The target is a pentapeptide repeat-containing protein from a Chloroflexota bacterium, possibly a single domain of it. Its binding site lies mostly in loops, where arginine and lysine mingle with aromatic and aliphatic side chains.

Target sequence: MNPQHLQAIKMGAAAVDDWRSENPSERLDLSGADLAGMNFTGWNLSRAILDNADLSGACLRGADLSEAWARRTKFVEADLSNCALFRTSLAGADLRDADLSNTNMYRCILRDAVLNDGTNFDGAWAAKVIWPDTNK

The starting binder is a 118-residue nanobody: QVKLEESGGGLVQAGGSLRLSCAASGSKFPKLIVGWFRQAPGKEREFVADIENDKRTTYYADSVKGRFTIYRDNYKNTVYLQMNSLKPEDTAVYYCNAFEYYSAKDYWGQGTQVTVSS

The predicted pose of the binder on its target:
């Protein structure tokens, strides 16, 4: 991760929005970050790098994760309801007991993601999703 | 291995129309989802529209619905974006994007400038 980007996260949504306005072609790099249990309700995290991060138990209700990379990211028991997941990579992510209800998942990548009976996709727009078993 | 070349950009007055073209080289065109993104100065790149290889399944950003129409000619390996009722806020560099579903690989063009004057 980039420590300045993690600092902006810790300062809150306004700091992240300011950083994004100043750096419109750069990705917010939070790879490997410990973000468990944090509240990102409605945050703009589009195009962020969350690879290998821990977002277990986080609230991301209504957040924008469009085109983010969240590969091998832990989302166990996370609330992702109403997220924009348009073109988001969740390849290898742990989504056990995560709530993905009412999400926009158009072209979302779930290759090798870990799902269980508690993973909720009710109302999700899941056209052209690459599901964990697509290549098997 | 897939190369994309955009054309058709230019200067147009508000309310006017332009048609962008994205010509693809390579044998994979019939298997690609092809579409358009745009980036205005100082803004993040945003999705505009895409079209599946069936030539019928399309998806549009809300900001362009009803004004823009995407269509493809698989014989010519080309995707078109018809842009009607253009507004100054449509001013951006428009990038062609092709997506190979099974590999999850993106290909990008170099961009074509669209400028809408008031």
């Amino acid at each position: 991760m980039n420590p300045q980007h993690l600092q902006a996260i810790k300062m809150g949504a306004a700091a992240v929005d300011d950083w994004r306005s100043e750096n419109p072609s750069e990705r917010l790099d939070l790879s490997g970050a410990d973000l468990a249990g944090m509240n990102f309700t409605g945050w703009n995290l589009s195009r962020a790098i969350l690879d290998n991060a821990d977002l277990s138990g986080a609230c991301l209700r209504g957040a924008d994760l469009s085109e983010a990379w969240a590969r091998r990211t832990k989302f166990v028991e996370a609330d992702l309801s109403n997220c924009a997941l348009f073109r988001t990579s969740l390849a290898g992510a742990d989504l056990r007991d995560a709530d993905l209800s009412n999400t926009n998942m158009y072209r979302c990548i779930l290759r090798d993601a870990v799902l269980n009976d508690g993973t909720n996709f009710d109302g999700a727009w899941a056209a052209k999703v690459i599901w964990p078993d697509t290549n098997k | 291995q897939v190369k994309l070349e955009e054309s058709g950009g230019g200067l147009v007055q508000a309310g006017g129309s332009l048609r962008l073209s994205c010509a693809a080289s390579g044998s994979k065109f019939p298997k690609l989802i092809v579409g358009w993104f745009r980036q205005a100065p100082g803004k993040e790149r945003e999705f505009v529209a895409d079209i599946e290889n069936d030539k019928r399944t399309t998806y549009y950003a809300d900001s362009v619905k009803g004004r823009f129409t995407i269509y493809r000619d698989n014989y010519k390996n080309t995707v078109y974006l018809q842009m009607n009722s253009l507004k100054p806020e449509d001013t951006a560099v428009y990038y062609c994007n092709a997506f190979e579903y099974y590999s999850a690989k993106d290909y990008w063009g170099q961009g074509t400038q669209v400028t809408v004057s008031s």

Numbering is sequential along each chain and follows no antibody scheme. All structures and binding effects here are computed, not measured. Each candidate mutates the best binder so far, called the template; mutated residues belong to the binder and their contact partners to the target.

Candidate 1 mutates isoleucine 33 to valine, threonine 57 to aspartate and alanine 104 to glutamate. Ile33 in CDR1 rests against target Arg107, Ala104 in CDR3 meets Ile109, and Thr57 in CDR2 has no stable partner. Predicted affinity goes up, and this becomes the template. Val33 and Glu104 preserve those contacts, Asp57 grazes Lys128, and Glu104 adds a salt bridge to Arg111. Added negative charge probably suits this basic surface.

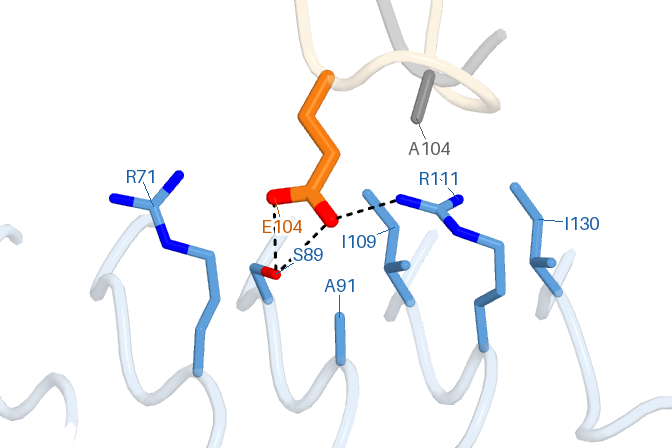
Alanine 104 to glutamate, with the old side chain gray, the new one orange, and target residues including Ile109 and Arg111 blue. In every panel, a dashed line is a polar contact in that particular model; the text follows the consensus of the predictions, so the two can differ.

Candidate 2 changes aspartate 57 to alanine, phenylalanine 99 to isoleucine and glutamate 104 to aspartate. Asp57 grazes target Lys128, CDR3's Phe99 grazes Ile109, and Glu104 engages Ile109 and Arg111. Interaction is predicted to be disfavoured, so the template stands. Ala57 brushes Arg107 and Ile99 meets Arg87, which loses its bridge to binder Asp106. Asp104 keeps Arg111 and hydrogen-bonds to Ser89 but leaves Ile109, perhaps because it is shorter.

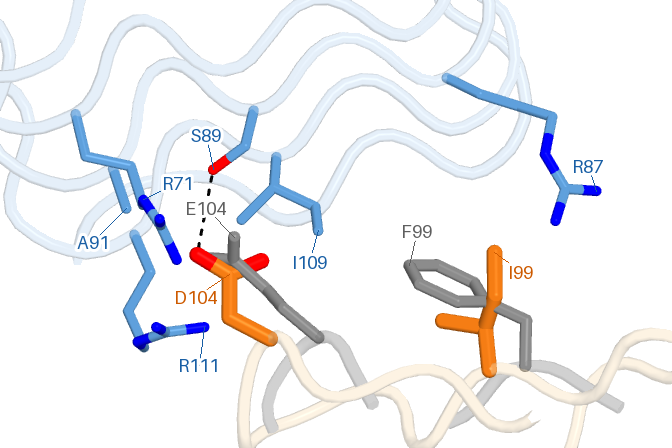
Glutamate 104 to aspartate and phenylalanine 99 to isoleucine, with target Arg87, Ser89, Ile109 and Arg111.

Candidate 3 converts lysines 31 and 55 to aspartate and tyrosine 101 to proline. Only Tyr101, in CDR3, has a steady partner, target Ile130. These mutations strengthen predicted binding and are carried forward. Pro101 still lies against Ile130, and neither aspartate makes a lasting contact. Charge reversal may improve long-range attraction, and proline may stiffen the loop.

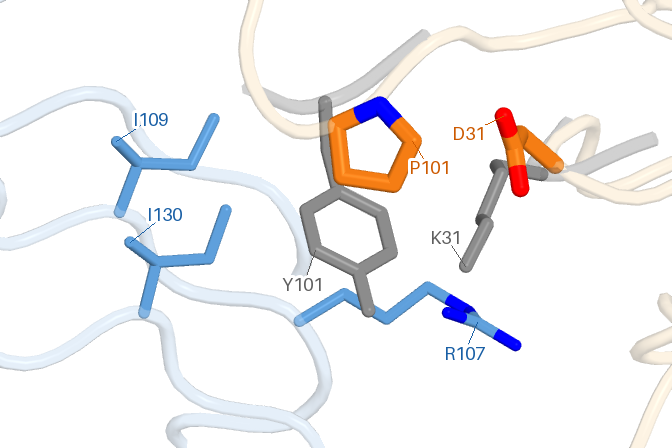
Tyrosine 101 to proline and lysine 31 to aspartate, with target Arg107, Ile109 and Ile130.

Candidate 4 changes glutamate 52 to threonine, tyrosine 59 to phenylalanine and glutamate 104 to glutamine. In CDR2, Glu52 pairs with target Arg107 and Lys128, while Tyr59 lies against Phe86, Tyr106 and Trp125. Glu104 now bridges Arg71 and Arg111 and contacts Ser89 and Ile109. The modelled complex binds far less tightly than the template. No reliable pose emerges, but neutralizing two salt-bridging carboxylates is a plausible cause.

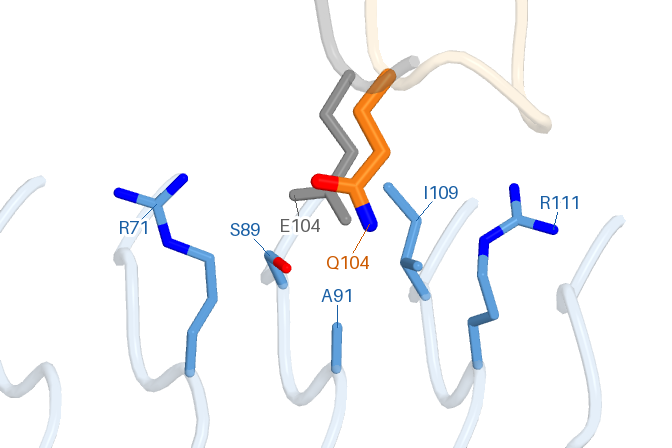
Glutamate 104 to glutamine, with target Arg71, Ser89 and Arg111.

Candidate 5 mutates aspartate 50, tyrosine 59 and glutamate 104 to phenylalanine. Asp50 in CDR2 hydrogen-bonds to target Tyr106 and pairs with Arg107; the other two have the partners just described. This variant is expected to associate far less readily than the template. Its placement is uncertain, though phenyl rings presumably cannot replace the charge pairing of two acids.

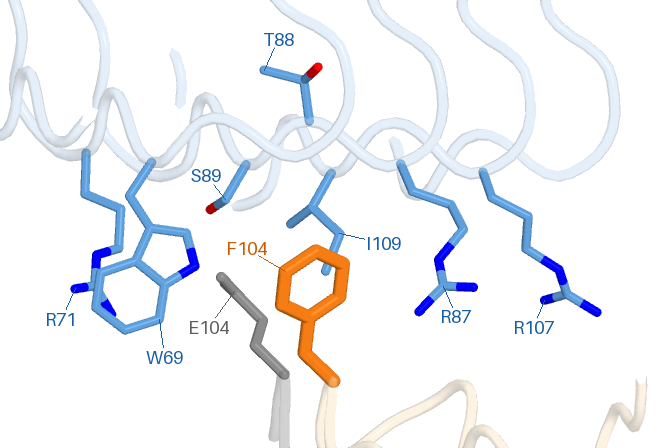
Glutamate 104 to phenylalanine, with target Trp69, Arg71, Arg87 and Ile109.

Candidate 6 changes phenylalanine 99 to tryptophan, and proline 101 and tyrosine 102 to glutamate. Phe99 touches target Arg87 and Ile109, the other two touch Ile130, and Tyr102's backbone hydrogen-bonds to Arg111. The mutations make predicted binding worse. Trp99 adds Arg107, Glu101 pairs with that arginine, and Glu102 keeps the backbone bond. Neither glutamate retains Ile130, a loss that may outweigh the new salt bridge. Binder Gln39 also loses its bond to target Ser25.

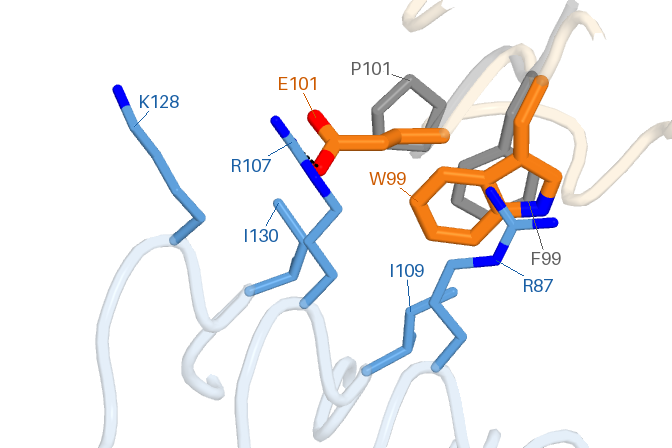
Proline 101 to glutamate and phenylalanine 99 to tryptophan, with target Arg87, Arg107 and Ile130.

Candidate 7 converts tyrosine 59 to histidine, proline 101 to methionine and aspartate 106 to tyrosine. The originals contact the target's three aromatics, Ile130 and Arg87, respectively. Predicted affinity goes down sharply. His59 retains only Tyr106, Met101 touches Arg107 and Ile130, and the binder's new CDR3 tyrosine merely skims Trp69 and Arg87. Reduced aromatic packing and the missing Arg87 salt bridge may both contribute.

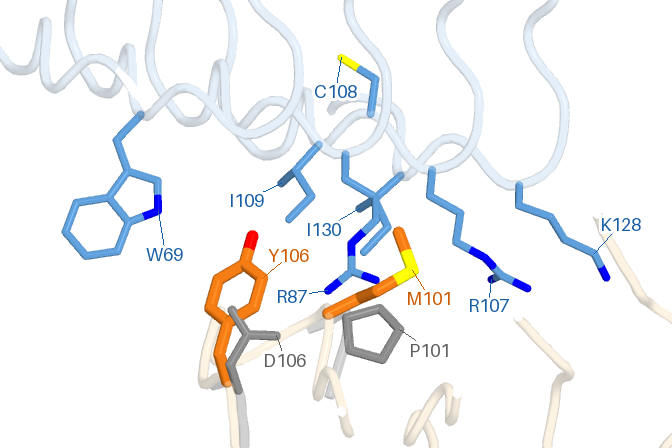
Proline 101 to methionine and aspartate 106 to tyrosine, with target Trp69, Arg87, Arg107 and Ile130.

Candidate 8 mutates aspartate 57 to glutamate, and tyrosine 59 and proline 101 to leucine. Asp57 now pairs with target Lys128, Tyr59 covers the aromatic patch, and Pro101 meets Ile130. Interaction is computed to be strongly disfavoured. The binder cannot be placed with confidence; since charge is conserved, altered shape or loop flexibility may be responsible.

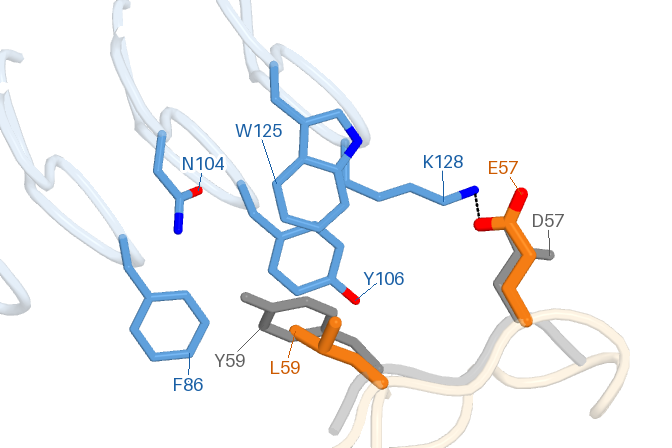
Tyrosine 59 to leucine and aspartate 57 to glutamate, with target Phe86, Tyr106, Trp125 and Lys128.

Candidate 9 changes valine 34 to phenylalanine, aspartate 54 to serine and glutamate 100 to asparagine, one in each CDR. None of the originals steadily touches the target. The set strengthens modelled binding and joins the template. The replacements also lack partners, so contacts do not explain the gain.

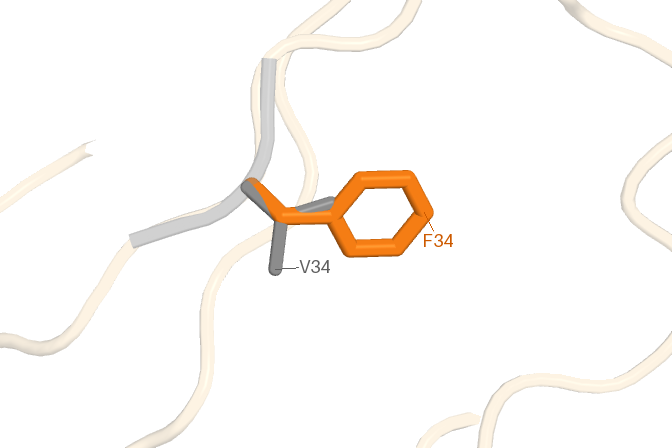
Valine 34 to phenylalanine, with no target residue near enough to draw.

Candidate 10 converts tyrosine 59 to phenylalanine, asparagine 97 to alanine and glutamate 104 to leucine. Tyr59 touches target Tyr106 and Trp125, CDR3's Asn97 hydrogen-bonds to Arg87, and Glu104 bridges Arg71 and Arg111. The complex is predicted to bind much less tightly than the template. Phe59 meets all three aromatics and Leu104 rests against Arg71 and Ile109, but Ala97 has no partner. Packing apparently cannot offset the lost polar bonds.

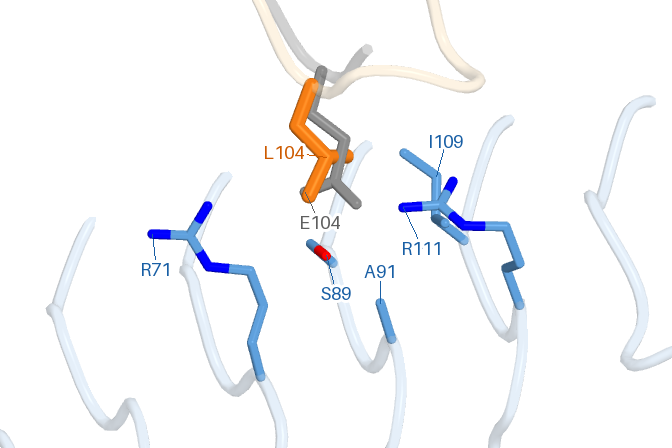
Glutamate 104 to leucine, with target Arg71, Ile109 and Arg111.

Candidate 11 mutates tyrosine 59 and phenylalanine 99 to isoleucine, and tyrosine 102 to serine. Tyr59 lies against target Tyr106 and Trp125, Phe99 against Arg87, and Tyr102 against Ile130. The variant is expected to associate much less readily than the template. Ile59 keeps only Tyr106, Ile99 disengages, and Ser102 retains just the backbone bond to Arg111. The combined loss of packing is the likely cost.

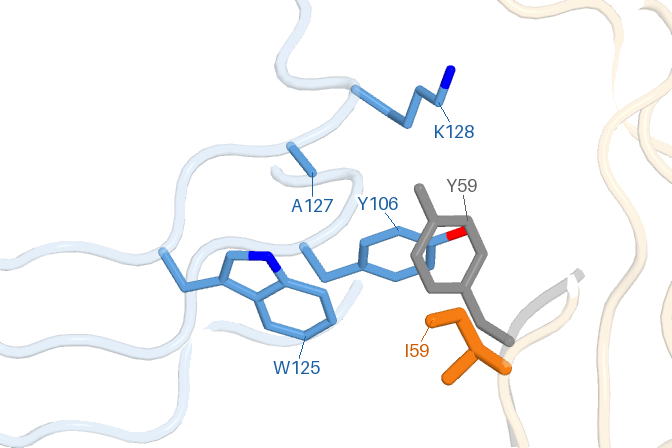
Tyrosine 59 to isoleucine, with target Tyr106 and Trp125.

Candidate 12 changes aspartate 55 and asparagine 97 to tyrosine, and proline 101 to leucine. Asp55 now pairs with target Lys128, Asn97 bonds to Arg87, and Pro101 brushes Ile109, Arg111 and Ile130. The mutations make computed binding far worse. Tyr97 still bonds to Arg87 and Leu101 contacts Arg111 and Ile130, but Tyr55 loses the salt bridge. Binder Phe99 and Tyr102 also lose their packing, perhaps displaced by bulkier neighbours.

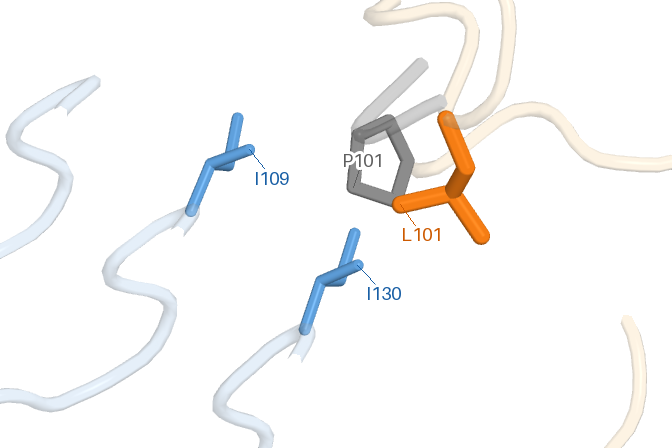
Proline 101 to leucine, with target Ile109 and Ile130.

Candidate 13 converts tyrosine 59 to lysine, asparagine 97 to aspartate and tyrosine 102 to serine. Tyr59 contacts target Tyr106 and Trp125, Asn97 contacts Arg87, and Tyr102 contacts Arg111 and Ile130. Predicted affinity falls steeply. Lys59 keeps both partners and Asp97 forms a salt bridge with Arg87, but Ser102 leaves Ile130 and binder Asp50 releases target Tyr106. These losses, with a positive charge added near a basic surface, may explain the fall.

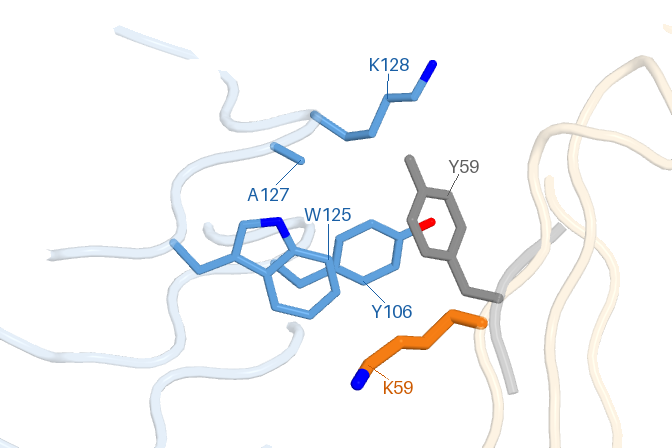
Tyrosine 59 to lysine, with target Tyr106, Trp125 and Lys128.

Candidate 14 mutates proline 30 to serine and aspartate 31 to asparagine in CDR1, and lysine 105 to proline in CDR3. None of the three has a stable target partner. Interaction is predicted to be disfavoured. The replacements remain unengaged, but binder Glu104 loses its bridge to target Arg111 while binder Pro101 gains a backbone bond there. The new proline may reshape the loop.

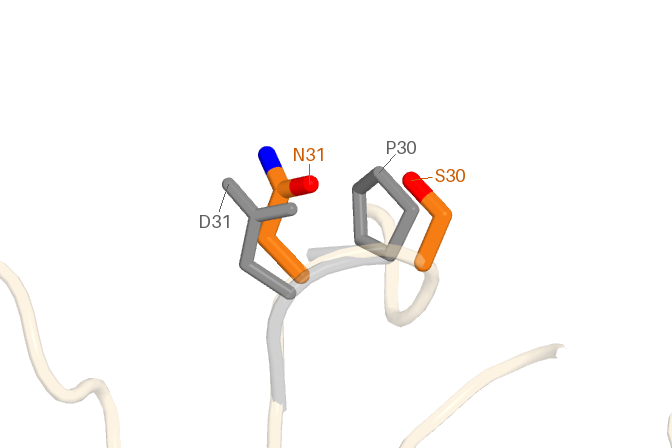
Proline 30 to serine and aspartate 31 to asparagine, with no target residue close enough to show.

Candidate 15 changes valine 33 to isoleucine, and glutamate 52 and tyrosine 59 to arginine. Val33 and Glu52 contact target Arg107, and Tyr59 contacts Tyr106 and Trp125. The set greatly weakens predicted binding. No dependable pose results, but the new arginines are probably repelled by target Arg107 and Lys128.

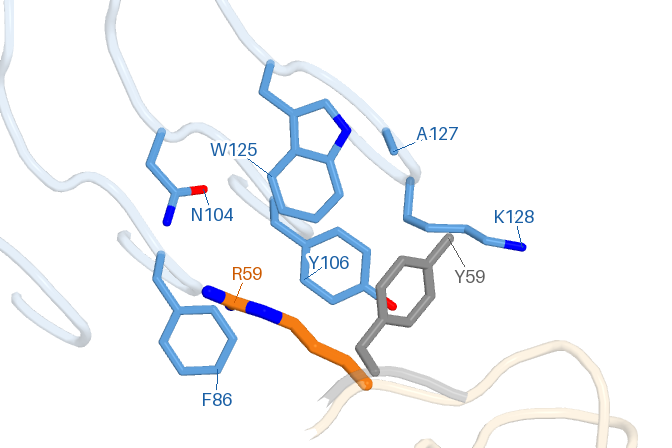
Tyrosine 59 to arginine, with target Phe86, Tyr106, Trp125 and Lys128.

Candidate 16 converts asparagine 53 to tryptophan in CDR2, phenylalanine 99 to leucine and lysine 105 to alanine. Only Phe99 has a steady partner, target Arg87. The modelled complex binds more tightly than the template and replaces it. Trp53 and Ala105 make no lasting contact, and Leu99 only grazes Arg87. That arginine trades binder Asp106 for a bridge to binder Asp50 and packing with framework Phe47. This rearrangement or the removed positive charge may help.

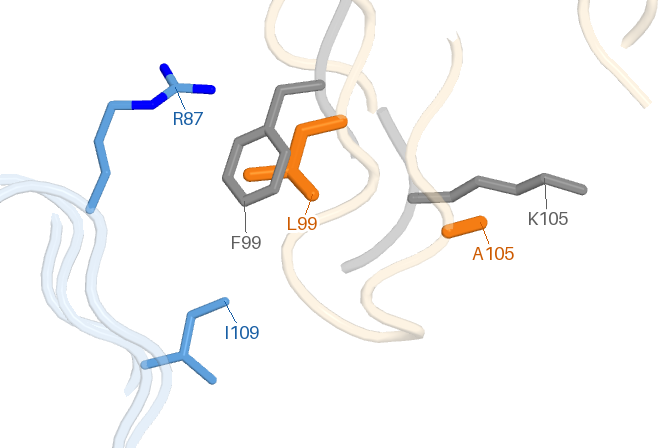
Phenylalanine 99 to leucine and lysine 105 to alanine, with target Arg87 and Ile109.

Candidate 17 mutates leucine 32 to tyrosine, arginine 56 to glycine and serine 103 to threonine, one per CDR and all without steady target contacts. The mutations make predicted binding better and are retained. Thr103 brushes Arg111, the other two stay unengaged, and binder Tyr102 gains target Lys136. That contact and the removal of another positive charge plausibly contribute.

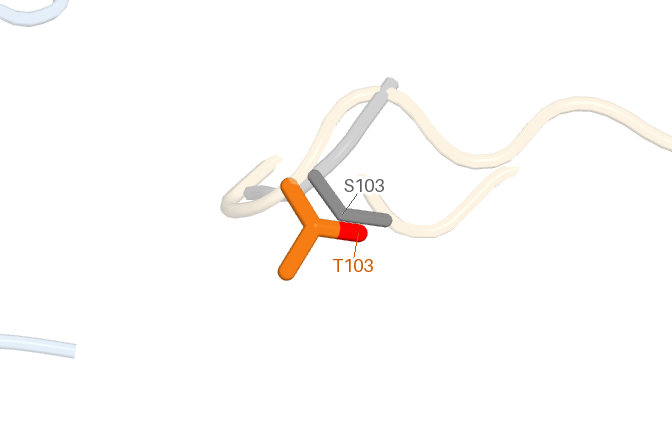
Serine 103 to threonine, with no target residue near enough to appear.

Candidate 17 is the best design overall, combining the mutations of candidates 1, 3, 9, 16 and 17. It has a confidently modelled interface and is predicted to bind far better than the starting nanobody.

Final sequence: QVKLEESGGGLVQAGGSLRLSCAASGSKFPDYVFGWFRQAPGKEREFVADIEWSDGDTYYADSVKGRFTIYRDNYKNTVYLQMNSLKPEDTAVYYCNALNPYTEADYWGQGTQVTVSS

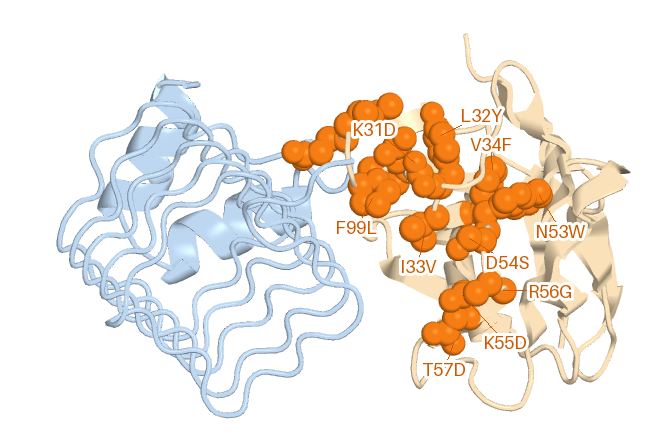
The final complex, with the target pale blue, the binder pale orange and side chains that differ from the start as orange spheres.

The predictions favour a binder that meets the target's basic residues with well-placed acids. Binder Glu104 spans Arg71 and Arg111, Asp50 pairs with Arg87 and Arg107, Glu52 with Arg107 and Lys128, and Asp55 and Asp57 with Lys128. Binder Asn97 adds a hydrogen bond to Arg87, and framework Glu44 bridges Arg20 and Arg47. For packing, they favour tyrosine at binder position 59 against the aromatic patch, and proline at 101 and tyrosine at 102 against target Ile130, supported by framework Phe37 and Phe47.

Because mutations are always tested in groups, individual preferences remain inferences. Binder position 99 accepts leucine, and peripheral lysines and arginine appear dispensable. The predictions argue against replacing binder Tyr59, Asn97, Pro101 or Tyr102, shortening or neutralizing Glu104, and placing positive charge on the contacting face of CDR2.